Client: The target is a nuclear transport factor 2 family protein from Sphingomonadaceae, with this sequence: MPEEPFTPAEMERLRDLLVRDEIMQCLYRYARGLDRHDDDLIASAFWPDAEVNYLEDFSGPRDPFVDWGNELHESKYEIHQHHLTTQNIDVDGDVAHVESYVIYMLRSPEKLQYLGSGRYIDKCERRDGVWRIALREFVPEMRIAVEDGSSYERADPPGPSFWDRRDISYQRPMRRRNGEE

The starting nanobody is: QWQLVESGGGLVQAGGSLRLSCTASGRKFHFLAIGWYRQTAGNEREWVAYIASSGTTNYADSVKGRFTISRDNAKNTVYLQMNSLKPEDTAVYYCAAGVIFFGDLDDPDDYDSWGQGTPVTVSS

A model of the two together, with the target as the first chain:
């Protein structure tokens, strides 16, 4: 928008904003991949040699972590959502330290519901112009259990929400969904 | 999915030792948490020990110092070494396995699969 070229200082600030956006989008790919059971999307947020630590629950490299996360969600929950909230990003060259608050919602097939919170503490690295997570430490903080469940039931099939490419969020261009069975 | 098979139970004199094994068939043993429970007739299963996928261990107060849990991921097996056995340790011992996230590893409801059990009798 400015009629004049950006100053060198403004250009440096713009480059910083672009880096921060790329890192934020990387973390969003993780959350979406997890909630859509999209293994490639989950893995795309991490370097192949990334280390992931969830305390006693899991510790190991990227590909076993993707497997663990899918098994956890498929075996224990019929609904799960991960909402990234406040993010603090500290960029220093090709390394960034990122704190992401997460609120997650879980429901079991037995209709037990959990609202939980924690923080993803990530070291992200830029390699060949691309930012991905190289080290993740999960810090769990709160989990509230609620016995009374939602009235919404997942239909078999088709449902409004899918854990595969039938989900309307993959449709390009998006078209009005046909309600016929 | 995985199946769990316990072994190593039997009859032993008080003060003796037994080593129980829990072998999981199936895939992805390395991220399972494994717990041992025991049950006497008419009672709920009592937690004995667990070993997390990380290798972290914990024990019920009644067995601490006498029992040791360990895992061998190459053999898909968890061991419970039971030393200085007492008559009150007499029970059917069950192993349980699960993929755990921010749960109570001593809570039986957090485990997905259970073995058939192996009886242990400690005579005085």
């Amino acid at each position: 928008m400015p009629e004049e070229p950006f100053t060198p200082a403004e250009m440096e600030r713009l480059r910083d904003l672009l880096v921060r956006d790329e890192i934020m989008q990387c973390l969003y790919r993780y959350a979406r991949g997890l909630d859509r059971h999209d293994d490639d999307l989950i893995a795309s947020a991490f370097w192949p040699d990334a280390e992931v630590n969830y305390l006693e629950d899991f510790s190991g490299p990227r590909d076993p972590f993707v497997d663990w996360g899918n098994e956890l969600h498929e075996s224990k929950y019929e609904i799960h959502q991960h909402h990234l909230t406040t993010q603090n990003i500290d960029v220093d060259g090709d390394v960034a330290h990122v704190e992401s608050y997460v609120i997650y919602m879980l429901r079991s097939p037995e209709k037990l519901q959990y609202l939980g919170s924690g923080r993803y503490i990530d070291k992200c690295e830029r390699r060949d112009g691309v930012w991905r997570i190289a080290l993740r430490e999960f810090v769990p903080e709160m989990r509230i259990a609620v016995e009374d469940g939602s009235s919404y039931e997942r239909a078999d099939p088709p449902g409004p929400s899918f854990w595969d490419r039938r989900d309307i969020s993959y449709q390009r261009p998006m078209r009005r969904r046909n309600g016929e069975e | 999915q995985w199946q769990l098979v316990e072994s190593g139970g039997g009859l032993v004199q008080a003060g003796g030792s037994l080593r129980l094994s829990c072998t999981a068939s199936g895939r992805k043993f390395h991220f399972l948490a494994i717990g041992w429970y025991r049950q006497t007739a008419g009672n709920e299963r009592e937690w004995v020990a667990y070993i997390a996928s990380s290798g972290t261990t914990n024990y019920a107060d009644s067995v601490k110092g006498r029992f040791t849990i360990s895992r061998d991921n190459a053999k898909n097996t968890v061991y419970l070494q039971m030393n200085s056995l007492k008559p009150e340790d007499t029970a059917v011992y069950y192993c349980a396995a699960g993929v755990i996230f921010f749960g109570d590893l001593d809570d039986p409801d957090d485990y997905d699969s259970w073995g058939q059990g192996t009886p242990v009798t400690v005579s005085s």

Consultant: Every structure and every effect on binding here is a computer prediction, not a measurement.

Client: Numbering sequentially along each chain, the first trial changes the binder's tyrosine 50 to phenylalanine and phenylalanine 101 to asparagine. What happens?

Consultant: The modelled interface deteriorates sharply, so the starting design remains our reference, the best so far. There, Tyr50 in CDR2 only grazes target Glu56, while Phe101 in CDR3 nestles among the target's Tyr54, Trp68, Leu72, Tyr104 and Phe138. A small polar amide probably suits that hydrophobic pocket poorly, but the variant cannot be placed reliably on the target, and the two effects are not separable.

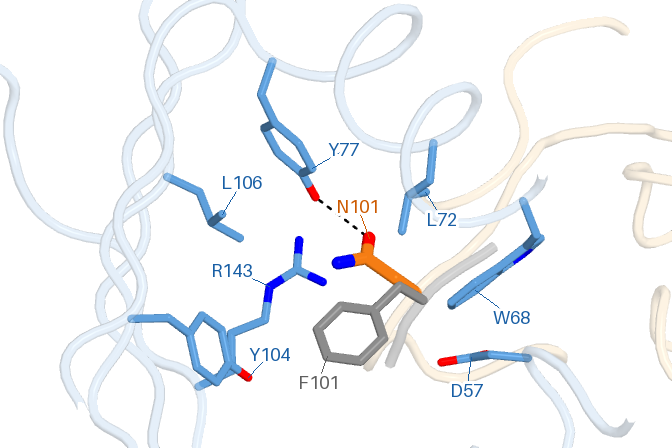
Phenylalanine 101 to asparagine, with the old side chain gray, the new one orange and target residues, including Trp68, Leu72 and Tyr104, blue. The close-ups each come from a single predicted structure, whose polar contacts are dashed; some don't hold up in repeat predictions, and the text doesn't count them.

Client: What about phenylalanine 31 to leucine, in CDR1?

Consultant: It is predicted to be harmless, and the reference stays. Leu31 keeps the ring's contacts with target Phe58, Asp67 and Trp68, losing the one with Glu71, while binder Ser54 gains a hydrogen bond to the backbone of target Glu56. An aromatic ring seems dispensable at 31.

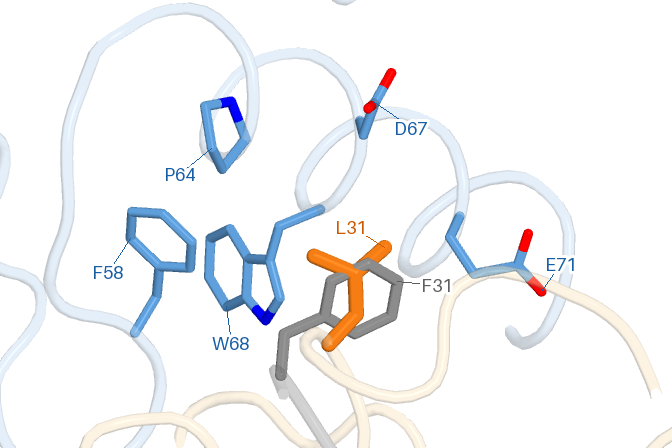
Phenylalanine 31 to leucine, beside target Phe58, Asp67, Trp68 and Glu71.

Client: And phenylalanine 102 to methionine with aspartate 106 to proline, both in CDR3?

Consultant: That pair is predicted to diminish binding. Phe102 lies against target Pro140, Met142 and Arg143, its backbone hydrogen-bonded to Asp57, whereas binder Asp106 has no lasting target contact. Proline might distort the loop, or methionine might replace the ring poorly, but the variant's position is too uncertain to tell.

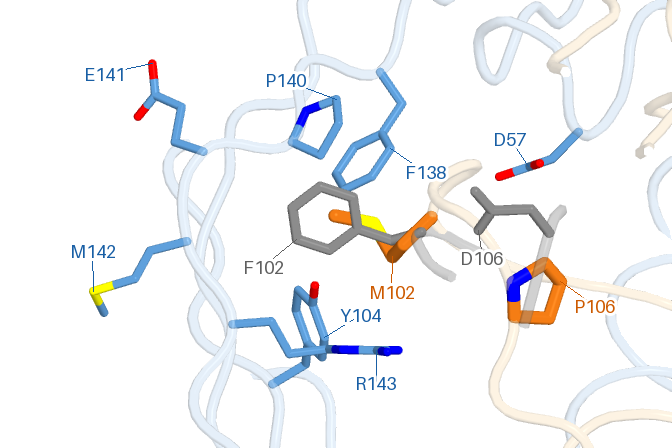
Phenylalanine 102 to methionine and aspartate 106 to proline, with target Asp57, Pro140, Met142 and Arg143.

Client: How does leucine 105 to tyrosine fare, in the same loop?

Consultant: The modelled interface improves, and this becomes the reference. Leu105 hardly reaches target Glu56, but Tyr105 rests against it and hydrogen-bonds to neighbouring Asp57. The binder's Tyr50 and Ser54 also gain hydrogen bonds to Glu56. A ring tipped with a hydrogen-bond donor appears well matched to this acidic patch.

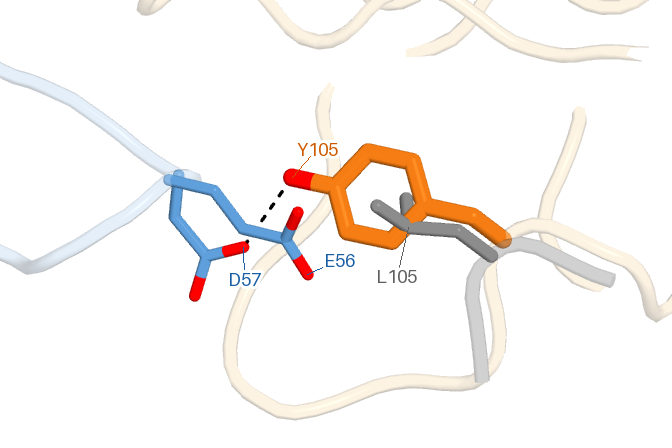
Leucine 105 to tyrosine, next to target Glu56 and Asp57.

Client: Staying in CDR3, what of isoleucine 100 to arginine with phenylalanine 101 to tryptophan?

Consultant: This variant is predicted to bind more weakly. Position 100 skims the target with either side chain, and Trp101 touches the same pocket residues as Phe101. The losses lie elsewhere: binder Tyr50 and Tyr105 let go of the acidic patch. Either bulkier residue could be nudging the loop aside.

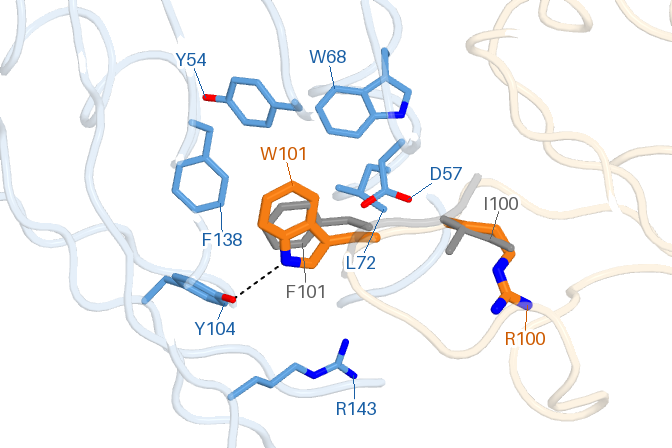
Isoleucine 100 to arginine and phenylalanine 101 to tryptophan, with target Asp57, Trp68, Leu72 and Phe138.

Client: What does phenylalanine 101 to isoleucine do alone?

Consultant: It is predicted to destabilize the complex. Ile101 retains target Trp68 and Leu72 and adds Asp57, but no longer reaches Tyr54, Tyr104 or Phe138, and its backbone hydrogen bond to Arg143 disappears. Binder Phe102 picks up two of those aromatic residues, apparently without making up the loss.

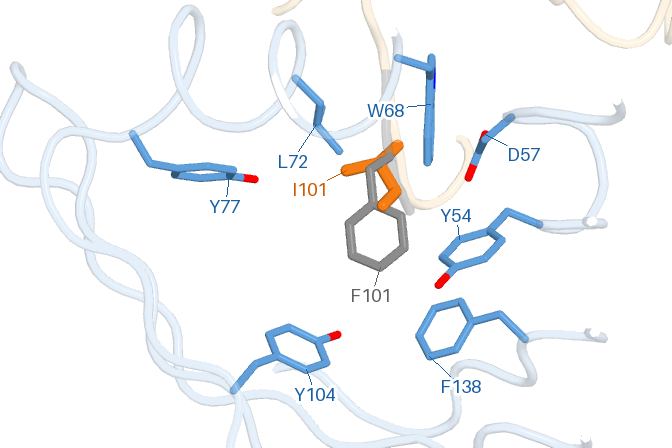
Phenylalanine 101 to isoleucine, among target Tyr54, Trp68, Leu72, Tyr104 and Phe138.

Client: And phenylalanine 101 to leucine?

Consultant: That is also predicted to be harmful. Leu101 makes the same reduced set of contacts as isoleucine, and binder Phe102 loses its hold on target Met142 and Arg143. Hydrophobicity alone seems insufficient here; the pocket probably needs the reach and flat face of a ring.

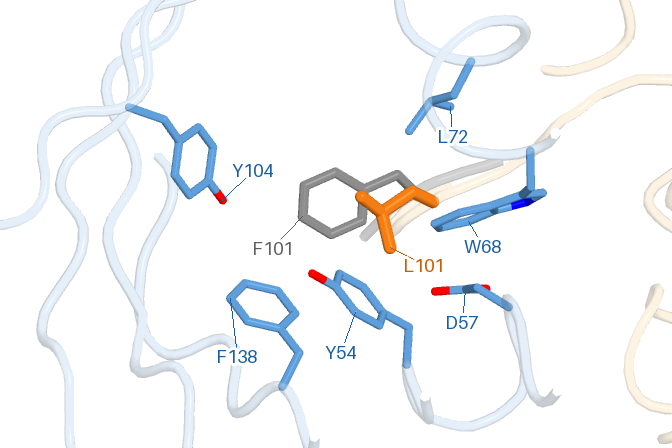
Phenylalanine 101 to leucine, with target Tyr54, Asp57, Trp68 and Leu72.

Client: Next is tyrosine 105 to histidine with aspartate 112 to tyrosine, both in CDR3.

Consultant: The modelled interface deteriorates. His105 keeps neither of tyrosine's contacts with target Glu56 and Asp57. Tyr112 hydrogen-bonds to target Glu71 and touches Ser75, but gives up aspartate's salt bridge to Lys76. Either loss could account for the result.

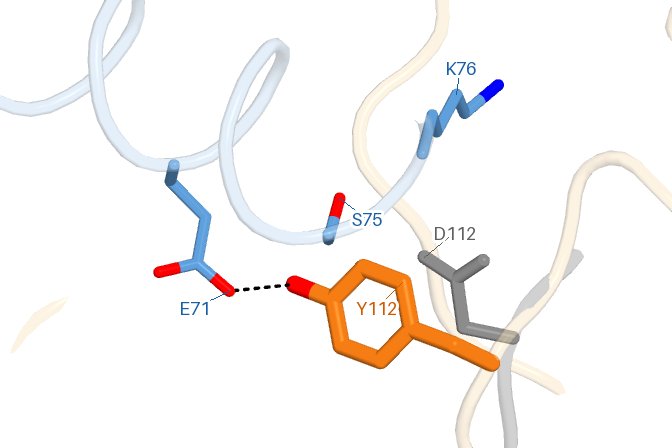
Aspartate 112 to tyrosine, near target Glu71, Ser75 and Lys76.

Client: What about histidine 30 to tyrosine in CDR1, with phenylalanine 102 to glutamine?

Consultant: Together they are predicted to boost binding, and both join Tyr105 in the reference. His30 only brushes target Pro64, while Tyr30 sits against it and hydrogen-bonds to Asp67. Gln102 gives up the ring's packing with target Pro140 and Met142, but keeps the backbone bonds to Asp57 and Arg143 and adds a hydrogen bond to Tyr104. Each new side chain finds a polar partner, which may explain the gain, though neither can be credited alone.

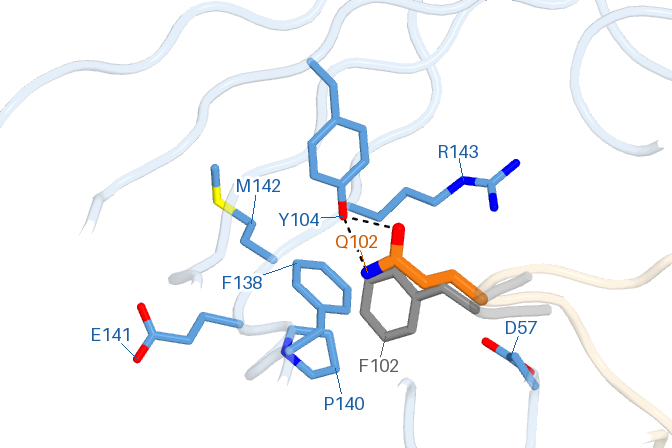
Phenylalanine 102 to glutamine, with target Asp57, Tyr104, Pro140, Met142 and Arg143.

Client: And tyrosine 50 to lysine with phenylalanine 101 to leucine?

Consultant: The combination is predicted to diminish binding. Lys50 replaces tyrosine's hydrogen bond and packing with a salt bridge to target Glu56. Leu101 loses target Tyr104 and the backbone bond to Arg143, and binder Gln102 stops packing against both. Since leucine is unfavourable by itself, this says little about lysine.

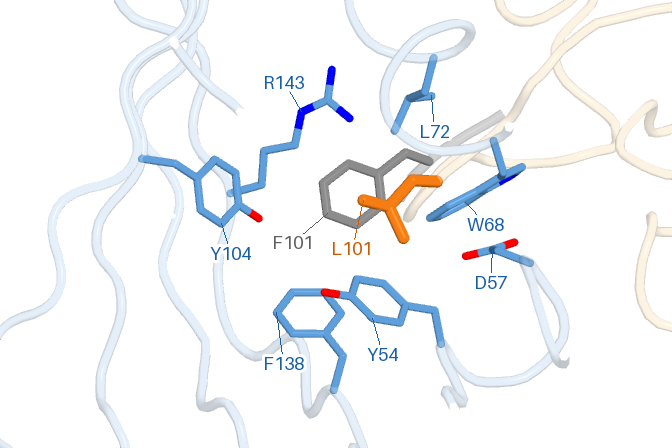
Phenylalanine 101 to leucine, amid target Trp68, Leu72, Tyr104, Phe138 and Arg143.

Client: In CDR1, how about arginine 27 to threonine with phenylalanine 31 to valine?

Consultant: This design is predicted to bind more tightly, and both substitutions are carried into the reference. The contacts do not explain why. Thr27 drops arginine's salt bridge to target Glu71, Val31 touches target Asp67, Trp68 and Glu71 just as Phe31 does, and binder Ser53 loses a hydrogen bond to the target backbone.

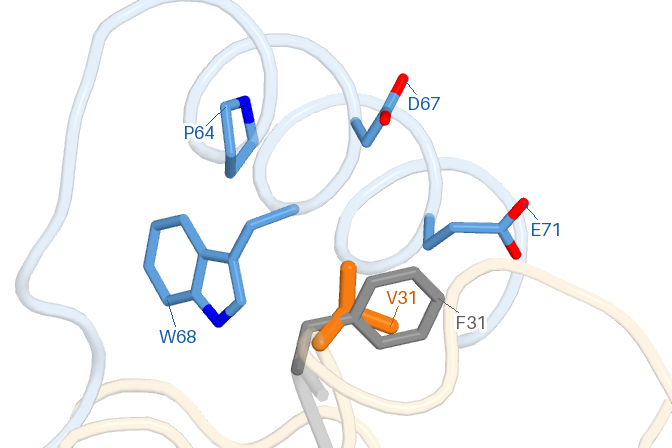
Phenylalanine 31 to valine, beside target Pro64, Asp67, Trp68 and Glu71.

Client: What follows from valine 31 to phenylalanine, with serine 54 to asparagine in CDR2?

Consultant: The pair is predicted to destabilize the complex. Position 31 keeps the same partners. Ser54 hydrogen-bonds to the backbone of target Glu56 through both its own backbone and its hydroxyl, and touches Phe58. Asn54 still lies against Glu56, but bonds to the backbone of target Leu55 instead and loses Phe58. Either substitution may contribute.

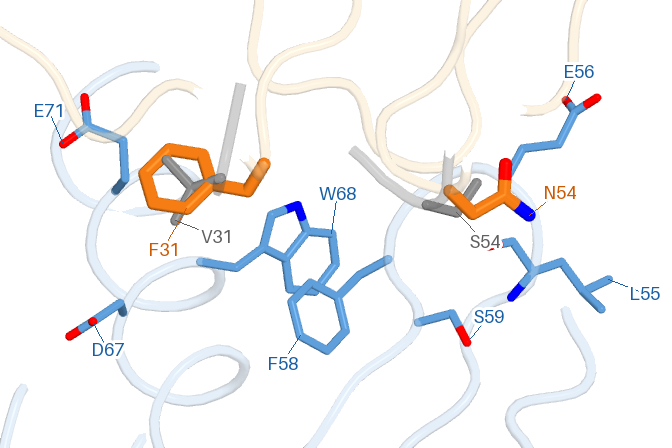
Valine 31 to phenylalanine and serine 54 to asparagine, with target Leu55, Glu56, Phe58, Asp67 and Trp68.

Client: And serine 54 to asparagine with isoleucine 100 to proline?

Consultant: The modelled interface deteriorates again. Asn54 makes the same switch, and Pro100, like isoleucine, scarcely meets the target. Nearby, binder Val99 and Gln102 lose backbone hydrogen bonds to target Lys76 and Arg143 respectively, so proline's rigid ring may be reshaping CDR3.

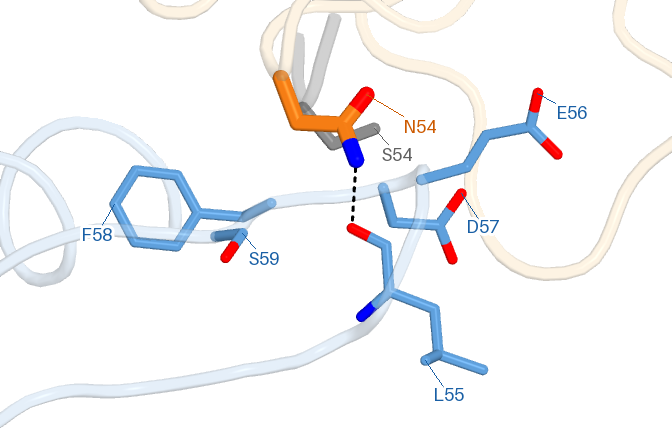
Serine 54 to asparagine, alongside target Leu55, Glu56, Asp57 and Phe58.

Client: What if serine 54 to asparagine comes with isoleucine 100 to arginine?

Consultant: That variant is predicted to bind more weakly too. Arg100 forms no salt bridge despite grazing target Asp57, Asn54 again bonds to target Leu55, and binder Tyr50 and Val99 lose hydrogen bonds. The recurring pattern suggests that compact serine fits the target backbone better, although asparagine never appears alone.

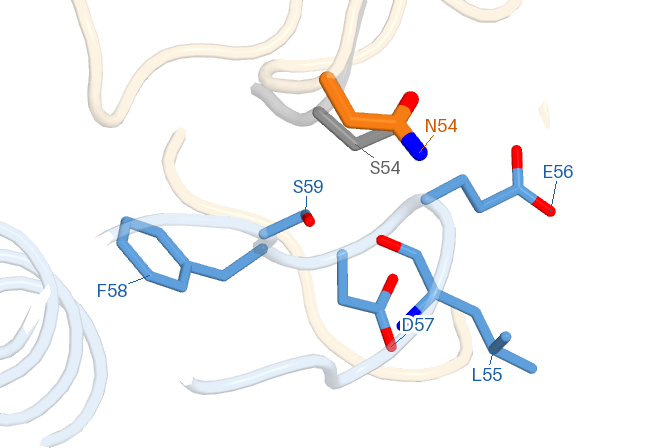
Serine 54 to asparagine, with the target stretch from Leu55 to Ser59.

Client: How does alanine 52 to lysine do, in CDR2?

Consultant: It is predicted to be harmful. Lys52 keeps alanine's contact with target Glu56 and adds a salt bridge. However, binder Tyr50 loses its hydrogen bond to that glutamate, and Ser54 no longer packs against target Glu56 or Phe58. The long side chain probably displaces interactions worth more than the new charge pair.

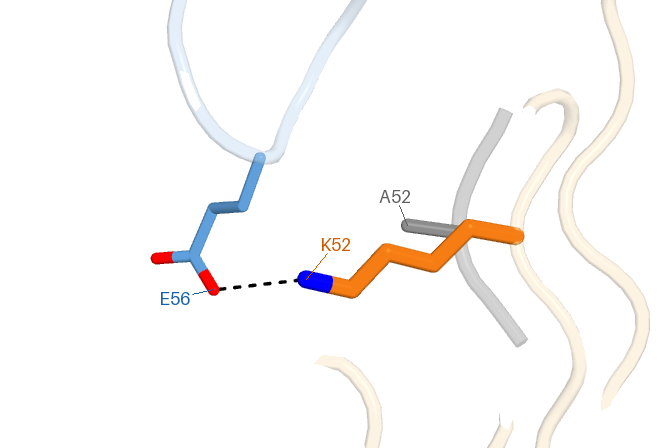
Alanine 52 to lysine, next to target Glu56.

Client: And tyrosine 30 to isoleucine together with alanine 52 to lysine?

Consultant: These are predicted to diminish binding greatly. Lys52 again forms its salt bridge while neighbouring contacts fall away. Ile30 only just reaches target Pro64 and loses tyrosine's packing and hydrogen bond with Asp67. The drop exceeds that for lysine alone, which suggests that Tyr30 matters.

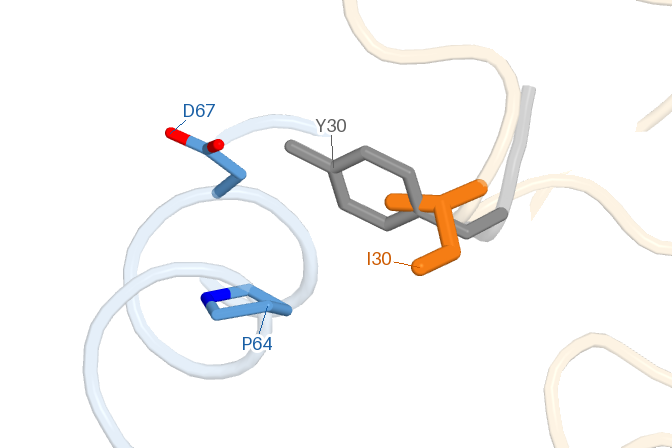
Tyrosine 30 to isoleucine, near target Pro64 and Asp67.

Client: Which design ranks highest overall?

Consultant: The reference carrying Thr27, Tyr30, Val31, Gln102 and Tyr105. It is predicted to bind far more tightly than the start, and its interface is modelled with confidence. Its sequence is: QWQLVESGGGLVQAGGSLRLSCTASGTKFYVLAIGWYRQTAGNEREWVAYIASSGTTNYADSVKGRFTISRDNAKNTVYLQMNSLKPEDTAVYYCAAGVIFQGDYDDPDDYDSWGQGTPVTVSS

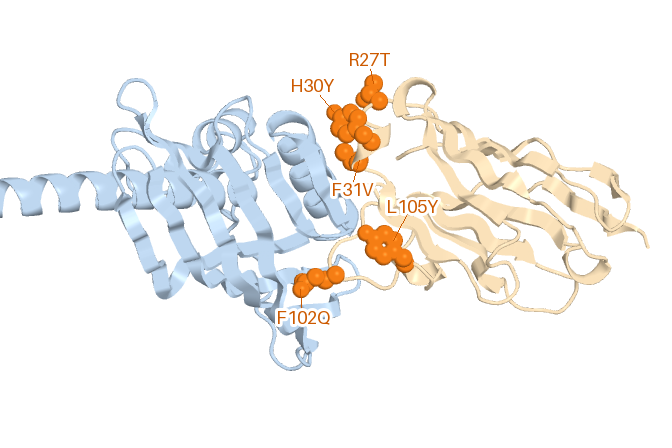
The whole final complex, with the target pale blue, the binder pale orange and side chains that differ from the start as orange spheres.

Client: So what does this target want from a binder?

Consultant: The predictions favor phenylalanine at binder position 101, filling the target pocket of Tyr54, Trp68, Leu72, Tyr104 and Phe138. Beside it, binder Val99 and a modest hydrophobic residue at 31 cover target Trp68.

Around that core, they favor neutral hydrogen-bond donors: tyrosine at 105 for target Asp57, at 30 for Asp67 and at 50 for Glu56, with glutamine at 102 for Tyr104. Of these, only Tyr105 is assessed by itself. Small residues, alanine at 52 and serine at 54, seem to suit the space around target Glu56. The top design also keeps salt bridges from binder Lys28 to target Asp67 and from binder Asp112 to target Lys76.

The predictions argue against aliphatic replacements at 101 and lysine at 52. Less directly, paired substitutions count against asparagine or tryptophan at 101, isoleucine at 30, asparagine at 54, arginine at 100 and proline at 100 or 106. Even on this acidic surface, weigh any new salt bridge against the contacts it displaces.